The target is the molybdopterin synthase sulfur carrier subunit from Synergistota.

Target sequence: MIKVLFFASIRERTMEKETEVEGAPATMEALLRLLCTRYGPDFEAEVFDGGSLSSRLIILVNGRHIAHTGGPGTPLRDGDTVAVFPLIGGG

Starting nanobody, numbered sequentially along the chain: QLQLVESGGGLVQAGGSMRLSCAASGFSDDYIIGWHRQAPGKQRELVAKIEGSSTYYDDSVKGRFTISRDNTKNTVYLQMNSLKVEDTAVYYCAALKRGDEDGEFYWGQGTQVTVSS

In silico complex, binder last:
Amino acid sequence: MIKVLFFASIRERTMEKETEVEGAPATMEALLRLLCTRYGPDFEAEVFDGGSLSSRLIILVNGRHIAHTGGPGTPLRDGDTVAVFPLIGGG
Amino acid sequence: QLQLVESGGGLVQAGGSMRLSCAASGFSDDYIIGWHRQAPGKQRELVAKIEGSSTYYDDSVKGRFTISRDNTKNTVYLQMNSLKVEDTAVYYCAALKRGDEDGEFYWGQGTQVTVSS
């Protein structure tokens, strides 16, 4: 079971604050593709840009940014917590 | 404060139809409205969503359920056709105001849908 938390404008795509995913997807990209089937093309457009992970997202696994854990290839384990939120630019 | 009231649930035989209503004190165009359901022993899941003219449906209900919005009545509907026993759940209406970074969801109290074989 992987817990996924959604923040800010991501909640507009999912209409919920969190979900749980069974089946232990092996990587971050596999998890995100599963979520795209769950939440539809508007979510997919938020997460992927031209088939690649959007640079407008921040994704953490157990509090660590995936840029430090393998990017889209970041391995996932049962019991992991994933947080997804938009990159907020300078204001 | 937005208040949501669901209605229209009840008992229906498999293959039947039912329409759920979600009435609100006021929907502006800023709100995204979703229908969720929670079956016994399962997590609550998004069934359908309407944002402006855009709609989304979970694969398990595509072609059978239709979400629609009537802003003149401040009401969102979920038309459910070809109902299956697996559709048995408490159905919840949820609303989220677009652009509100710290916005919370508004939820109705839920309406029970029971599909018998």
């Amino acid at each position: 079971m992987i817990k996924v938390l959604f923040f800010a404008s991501i909640r507009e795509r999912t209409m919920e604050k969190e979900t749980e995913v069974e089946g232990a997807p092996a990587t971050m990209e596999a998890l995100l593709r599963l979520l795209c089937t769950r939440y539809g093309p508007d979510f997919e457009a938020e997460v992927f840009d031209g088939g690649s992970l959007s640079s407008r997202l921040i994704i953490l696994v157990n509090g660590r940014h995936i840029a430090h854990t393998g990017g889209p290839g970041t391995p996932l384990r049962d019991g992991d917590t994933v947080a997804v939120f938009p990159l907020i630019g300078g204001g | 404060q937005l208040q949501l009231v669901e209605s229209g649930g009840g008992l229906v035989q498999a293959g039947g139809s039912m329409r759920l209503s979600c009435a609100a004190s006021g929907f502006s165009d800023d709100y995204i409205i979703g229908w969720h359901r929670q079956a016994p022993g399962k997590q609550r899941e998004l069934v359908a969503k309407i944002e402006g003219s855009s709609t989304y449906y979970d694969d398990s209900v595509k072609g059978r359920f239709t979400i629609s919005r009537d802003n003149t009545k401040n009401t969102v509907y979920l038309q459910m056709n070809s109902l299956k026993v697996e559709d048995t759940a408490v159905y919840y209406c949820a609303a989220l105001k677009r652009g509100d970074e710290d916005g919370e969801f508004y939820w109705g109290q839920g309406t029970q849908v029971t599909v018998s074989s």

Every structure here is computed, and every effect on binding reflects a prediction model's assessment of the interface rather than a measurement.

The first mutant changes nanobody Ile32 to Trp, Glu51 to Gln and Gly103 to Trp. Ile32 in CDR1 rests against target Glu12 and Met15, Glu51 in CDR2 forms a salt bridge with target Arg13, and Gly103 in CDR3 grazes target Arg11. The combination is predicted to be very harmful, so the starting design remains the reference. No reliable binding arrangement emerges, and the blame cannot be assigned to any one replacement.

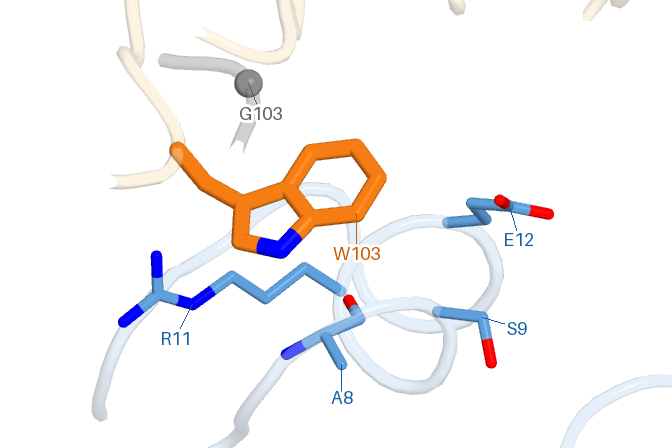
Gly103 to Trp, with the old residue in gray, the new side chain in orange and target Ala8, Ser9, Arg11 and Glu12 in blue. Dashes in these pictures mark polar contacts in a single prediction; the text follows the consensus of the predictions, so the two can differ.

Next come Ile33 to Asp, Lys49 to Asn and Ala94 to Met, one in each CDR. Lys49 lies against target Met15 and hydrogen bonds to the Arg13 backbone, while Ile33 and Ala94 only brush Met15. This mutant underperforms badly in silico and cannot be placed on the target with confidence. All three positions border the methionine, whose nonpolar side chain may tolerate a neighboring aspartate poorly.

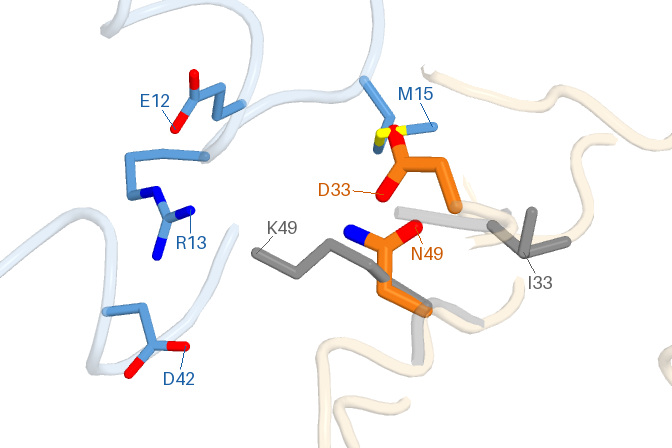
Lys49 to Asn and Ile33 to Asp, overlaid on the reference pose, with target Glu12, Arg13, Met15 and Asp42.

Another mutant combines Glu51 to Tyr, Ala94 to Arg and Leu96 to Arg. Glu51 pairs with target Arg13, Ala94 borders target Met15, and Leu96 in CDR3 covers target Arg11, Glu12 and Met15. The set is predicted to destabilize the complex severely. Its contacts are uncertain, but crowding long, charged arginines around the methionine is a plausible cause.

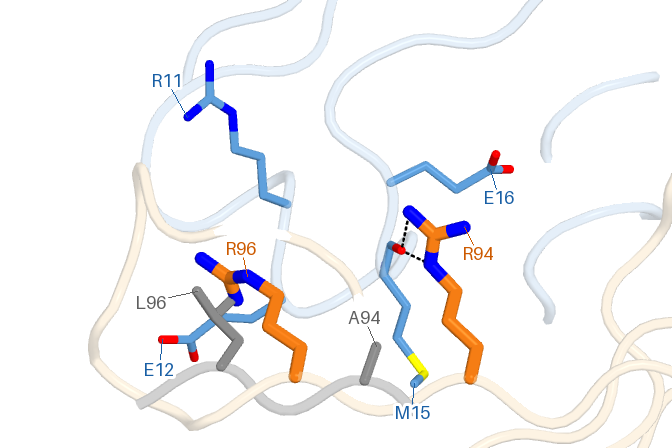
Leu96 to Arg and Ala94 to Arg, with target Arg11, Glu12, Met15 and Glu16.

Asp58 to Asn in CDR2 is then tried with Gly99 to Tyr and Phe105 to Val in CDR3. Asp58 just reaches target Arg38, the Gly99 backbone hydrogen bonds to target Glu12, and Phe105 spans target Arg11, Met15, Glu16 and Lys17. The mutant is predicted to bind more tightly and becomes the reference. Asn58 and Tyr99 keep the old contacts, while Val105 retains Glu16 and Lys17. The nanobody's Gly103 backbone now bonds to target Arg11, and its Trp107 meets target Glu16. The smaller valine may let the loop settle closer, although its effect is not isolated.

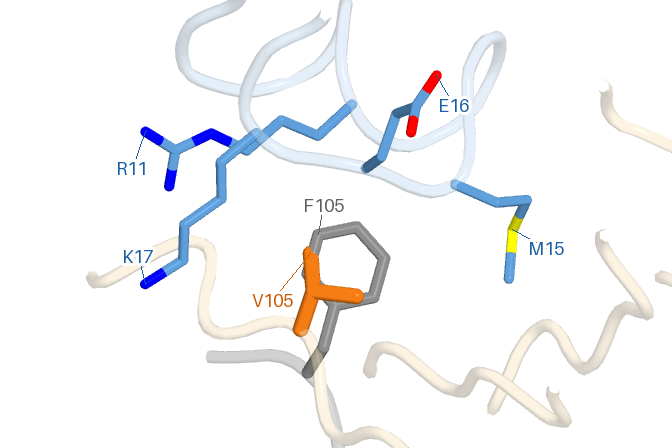
Phe105 to Val, beside target Arg11, Met15, Glu16 and Lys17.

On this background, Lys49 to Asn accompanies Ala95 to Ile and Val105 to Ser. Lys49 touches target Met15 and bonds to the Glu12 backbone, Ala95 skims Met15, and Val105 leans on target Glu16 and Lys17. These replacements are expected to reduce affinity sharply, and no dependable pose is found. Short polar side chains at 49 and 105 may give up useful nonpolar contact.

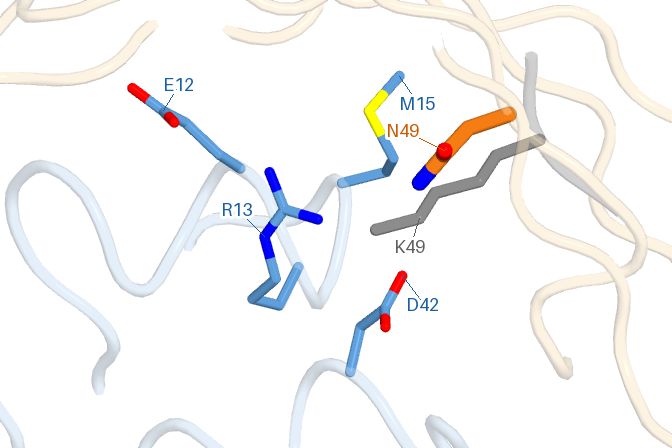
Lys49 to Asn, with target Glu12, Arg13, Met15 and Asp42.

The next pair is Lys49 to Arg and Gly103 to Trp. Lys49 contacts target Glu12 and Met15, while Gly103 offers only its backbone bond to target Arg11. The pair outperforms the reference in silico and is carried forward. Arg49 forms a salt bridge with target Asp42 and bonds to the backbones of target Arg13 and Tyr39. Trp103 keeps the Arg11 bond and spreads over target Ala8, Ser9 and Glu12, though nanobody Tyr99 loses its bond to Glu12. Either the charge pairing or the broad ring could account for the gain. Trp103 also appeared in the first mutant, which shows why a poor combination does not rule out each of its parts.

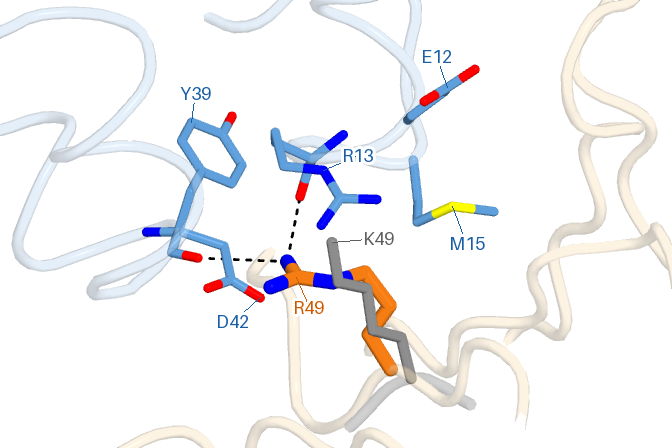
Lys49 to Arg, among target Glu12, Arg13, Met15, Tyr39 and Asp42.

Ile32 to Pro, Asn58 to His and Asp102 to Tyr follow. Ile32 sits on target Glu12 and Met15, whereas Asn58 and Asp102 make glancing contact with target Arg38 and Arg11, respectively. Much weaker binding is predicted, with no trustworthy arrangement to inspect. Proline restricts the backbone and could distort CDR1, but the other replacements may contribute.

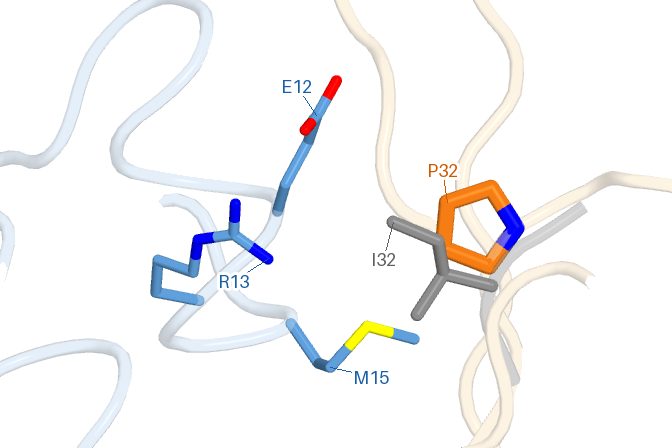
Ile32 to Pro, near target Glu12, Arg13 and Met15.

A single replacement, Tyr56 to Phe, removes the hydroxyl from a CDR2 ring lying along target Tyr39, Gly40 and Pro41. It is predicted to be harmless but offers no gain, so the reference keeps tyrosine. Phe56 contacts target Asp42 instead, suggesting that neither the hydroxyl nor the exact placement of the ring is critical.

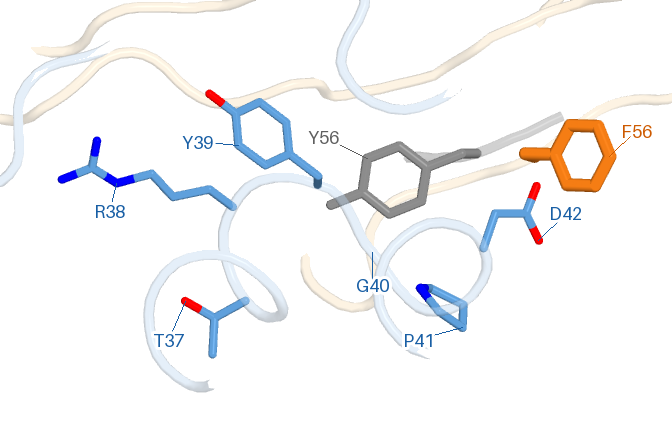
Tyr56 to Phe, with the target segment from Thr37 to Asp42.

Asn58 to Asp restores the starting residue at a position that only grazes target Arg38. This change alone is predicted to be very harmful, and the model no longer settles on a pose. So light a contact does not explain the result, especially as aspartate might be expected to suit a nearby arginine. The comparison nevertheless isolates a preference for the neutral amide in this background.

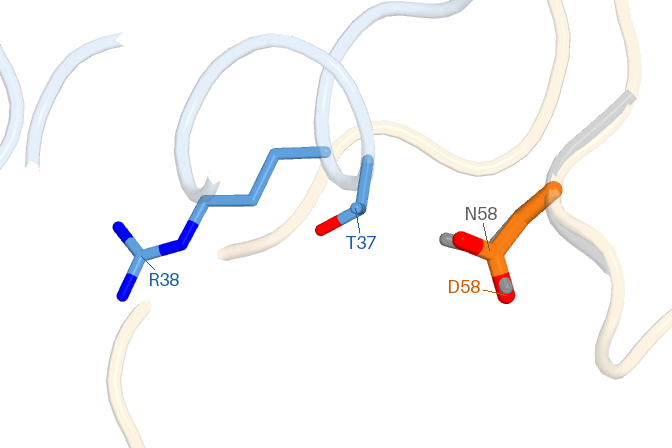
Asn58 to Asp, overlaid on the reference pose, with target Thr37 and Arg38.

Arg49 to Lys, Trp103 to Gly and Val105 to Phe also restore starting residues. Arg49 pairs with target Asp42, Trp103 covers target Ala8, Ser9 and Glu12, and Val105 here touches target Arg11 and Met15 through Lys17. Together they are predicted to destabilize the complex greatly, leaving its geometry unresolved. Losing the tryptophan surface and adding bulk at 105 are both possible causes.

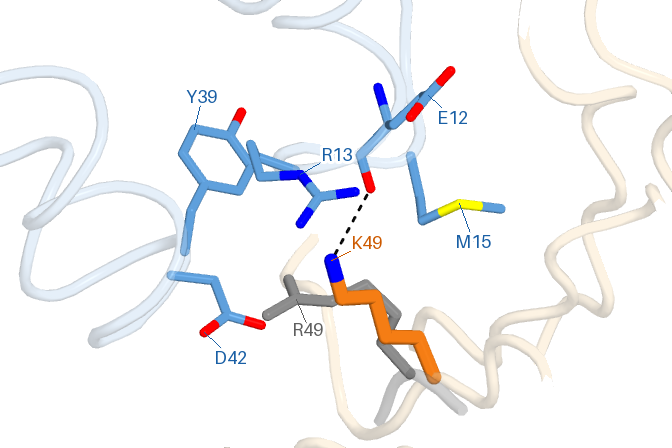
Arg49 to Lys, with target Glu12, Arg13, Met15, Tyr39 and Asp42.

Arg49 to Lys is next combined with Ala94 to Val and Asp100 to Leu. Arg49 engages target Arg13, Met15, Tyr39 and Asp42, Ala94 scarcely reaches Met15, and Asp100 has no consistent partner. The set is predicted to be helpful and becomes the reference. Lys49 preserves the Asp42 salt bridge, so arginine is not required for it, and Val94 now presses against Met15. Leu100 makes no steady contact. Nanobody Arg98 gains contact with target Glu12, and Trp103 hydrogen bonds to it, while nanobody Glu51 loses its salt bridge to target Arg13. Valine may fill space beside the methionine, though it is not tested alone.

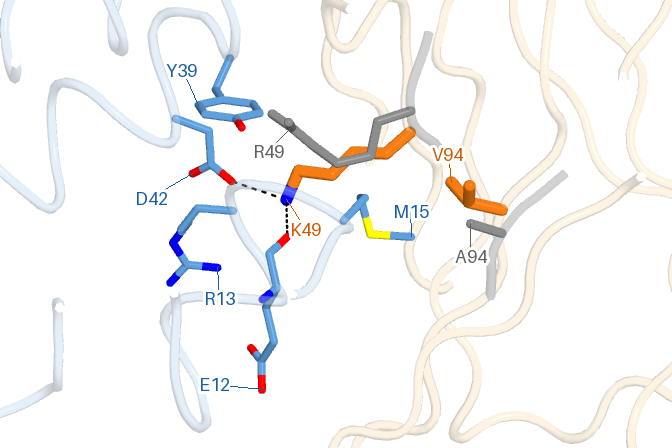
Arg49 to Lys and Ala94 to Val, with target Glu12, Arg13, Met15, Tyr39 and Asp42.

Val105 to Tyr puts an aromatic ring where valine meets target Glu16 and Lys17. The mutant is predicted to bind far more weakly. Tyr105 adds contact with target Arg11 and Met15 and bonds to the Arg11 and Glu16 backbones, but nanobody Leu96 loses touch with Arg11 and Trp103 loses its backbone bond to it. The ring appears to make its contacts at its neighbors' expense.

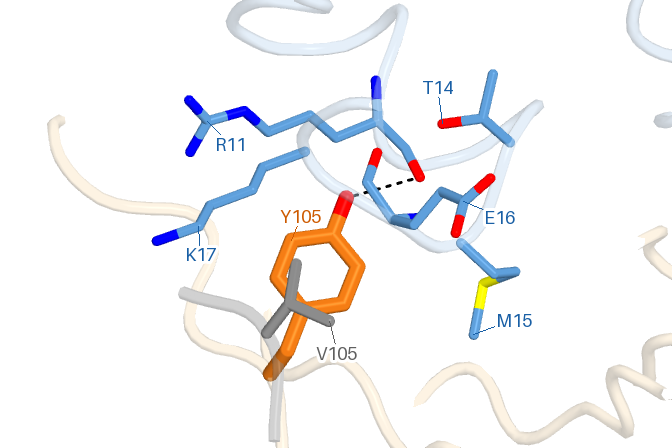
Val105 to Tyr, with target Arg11 and Thr14 through Lys17.

Glu51 to Asp shortens a CDR2 side chain that now lacks a steady target partner. The replacement is expected to enhance affinity and is kept. Asp51 has no stable contact either, although nanobody Trp103 gains packing against target Arg11. The local contacts do not explain the improvement.

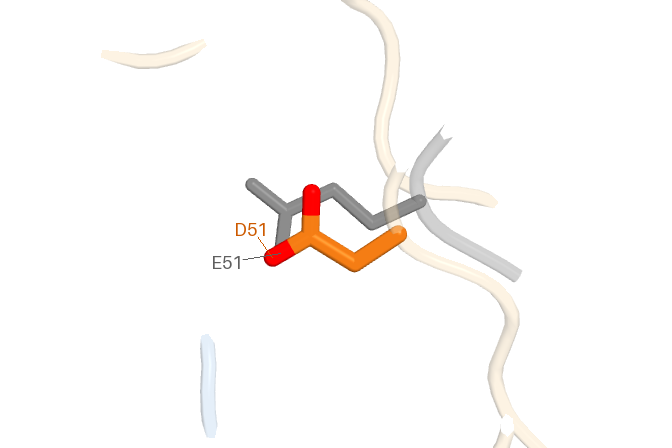
Glu51 to Asp, with no target residue near enough to be drawn.

Glu104 to Asn removes the charge from a CDR3 residue that forms a salt bridge with target Lys17. Predicted binding is essentially unchanged, and the reference retains glutamate. Asn104 hydrogen bonds to the same lysine, while nanobody Lys49 loses its packing against target Asp42. A neutral polar partner seems sufficient for Lys17.

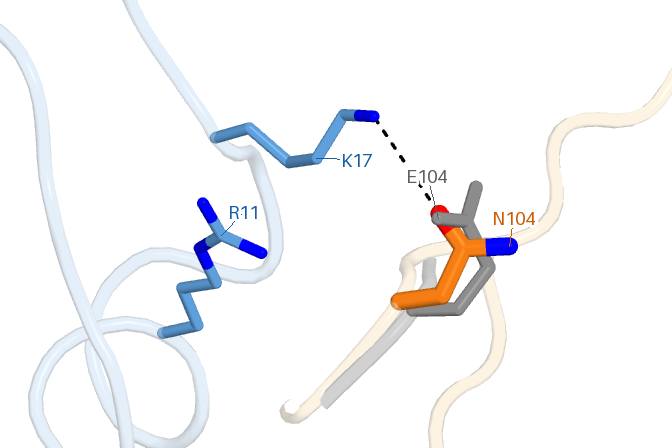
Glu104 to Asn, beside target Arg11 and Lys17.

Tyr56 to Asn, Leu96 to Val and Val105 to Lys are made together. Tyr56 now touches target Asp42, Leu96 covers target Arg11, Glu12 and Met15, and Val105 lies along target Met15 through Lys17. In silico, the mutant underperforms by a wide margin. Asn56 still reaches Asp42, but Val96 keeps only Met15 and Lys105 only Glu16. Framework His36 also lets go of Met15, and nanobody Lys49 loses its bond to the Glu12 backbone. Shorter reach at 96 and a positive charge near target Lys17 may both loosen the interface.

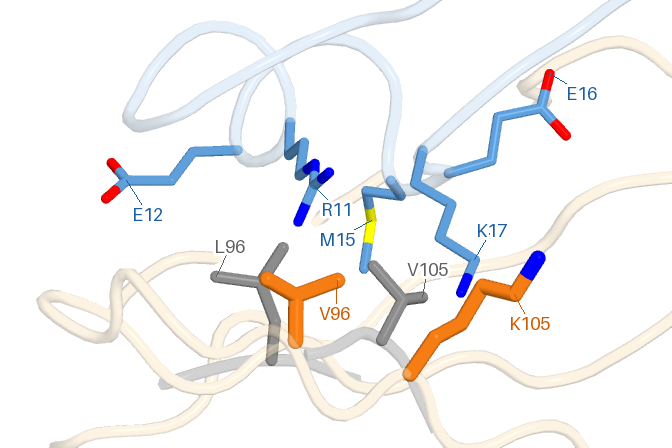
Val105 to Lys and Leu96 to Val, with target Arg11, Glu12, Met15, Glu16 and Lys17.

Another set comprises Tyr57 to Met, Asn58 to Thr and Arg98 to Tyr. In the current reference, Tyr57 brushes target Pro41, Asn58 bonds to the backbones of target Thr37 and Arg38, and Arg98 forms a salt bridge with target Glu12. A large reduction in affinity is expected, and no credible pose results. Losing either polar interaction could matter. If Asn58 donates its hydrogen bonds, threonine may be too short to substitute, and the aspartate tried earlier would lack a side-chain donor.

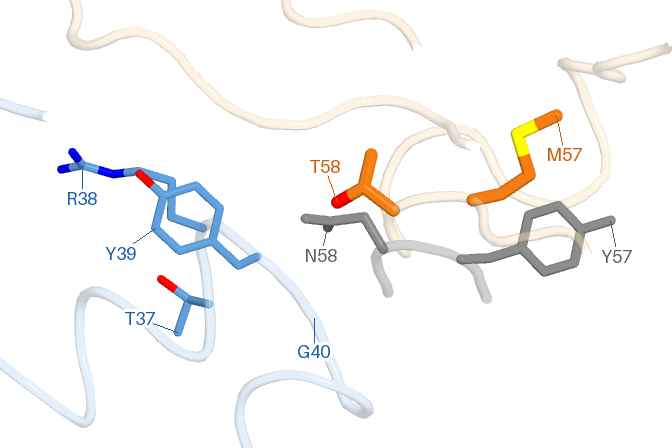
Asn58 to Thr and Tyr57 to Met, with target Thr37 through Gly40.

Within CDR1, Ile32 to Pro is paired with Gly34 to Ser. Ile32 contacts target Glu12 and Met15, and Gly34 lies at the edge of Met15. The pair is predicted to be strongly harmful. Both new residues touch Met15, but Pro32 misses Glu12, and nanobody His36 loses its bonds to the backbones of target Thr14 and Met15. Nanobody Gln43 and Tyr56 also pick up new partners, suggesting that the altered loop shifts how the binder sits.

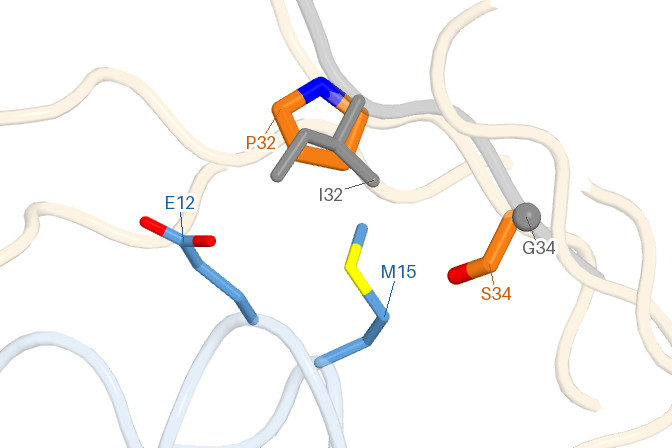
Ile32 to Pro and Gly34 to Ser, with target Glu12 and Met15.

Tyr56 to His is tried with Glu104 to Trp and Val105 to Lys. Tyr56 rests on target Asp42, Glu104 pairs with target Lys17, and Val105 contacts target Met15 through Lys17. The combination is predicted to destabilize the complex substantially. His56 stays on Asp42, but neither Trp104 nor Lys105 holds a steady contact. Nanobody Leu96 loses target Arg11, and Trp103 loses target Ser9 and its hydrogen bond to Glu12. Removing an acid and adding a base beside Lys17 may push this part of CDR3 away.

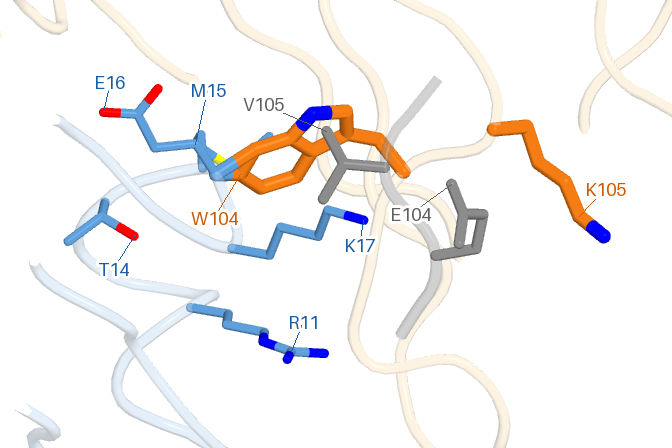
Val105 to Lys and Glu104 to Trp, with the reference binder overlaid on the mutant pose, near target Arg11 and Thr14 through Lys17.

The best design overall is the reference established by Glu51 to Asp. It also carries Asp58 to Asn, Ala94 to Val, Gly99 to Tyr, Asp100 to Leu, Gly103 to Trp and Phe105 to Val. It far outperforms the starting nanobody in silico, and its interface is modelled with confidence.

Final sequence: QLQLVESGGGLVQAGGSMRLSCAASGFSDDYIIGWHRQAPGKQRELVAKIDGSSTYYNDSVKGRFTISRDNTKNTVYLQMNSLKVEDTAVYYCVALKRYLEDWEVYWGQGTQVTVSS

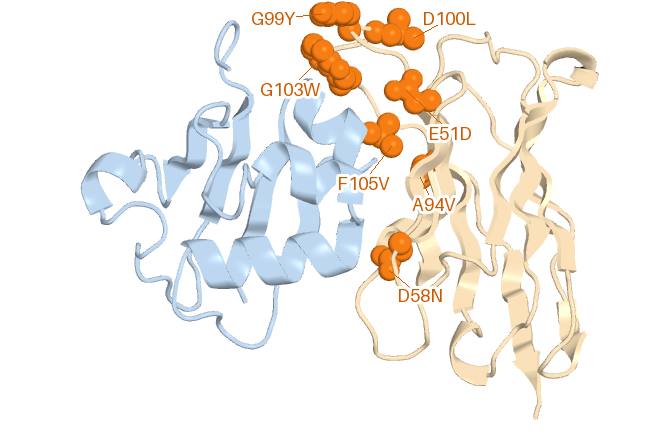
The whole final complex, with the target in pale blue, the binder in pale orange and side chains that differ from the start as orange spheres.

The predictions favor a binder that surrounds target Met15 with aliphatic side chains, here Ile32, Leu46, Val94, Leu96 and Val105, while His36 hydrogen bonds to the adjoining target backbone. They also favor designs with a broad ring at 103 over target Ala8, Ser9, Arg11 and Glu12, asparagine at 58 beside the target's Thr37 and Arg38 backbone, and aspartate over glutamate at 51. Binder Arg44, Lys49, Arg98 and Glu104 complement the charges of target Glu16, Asp42, Glu12 and Lys17, respectively. Asparagine serves about as well at 104, as does phenylalanine in place of tyrosine at 56.

The clearest things to avoid, each predicted to be very harmful alone, are tyrosine at 105 and aspartate at 58. Evidence from combined replacements also argues, less firmly, against proline at 32, asparagine at 49, serine or lysine at 105, and new charges around target Met15.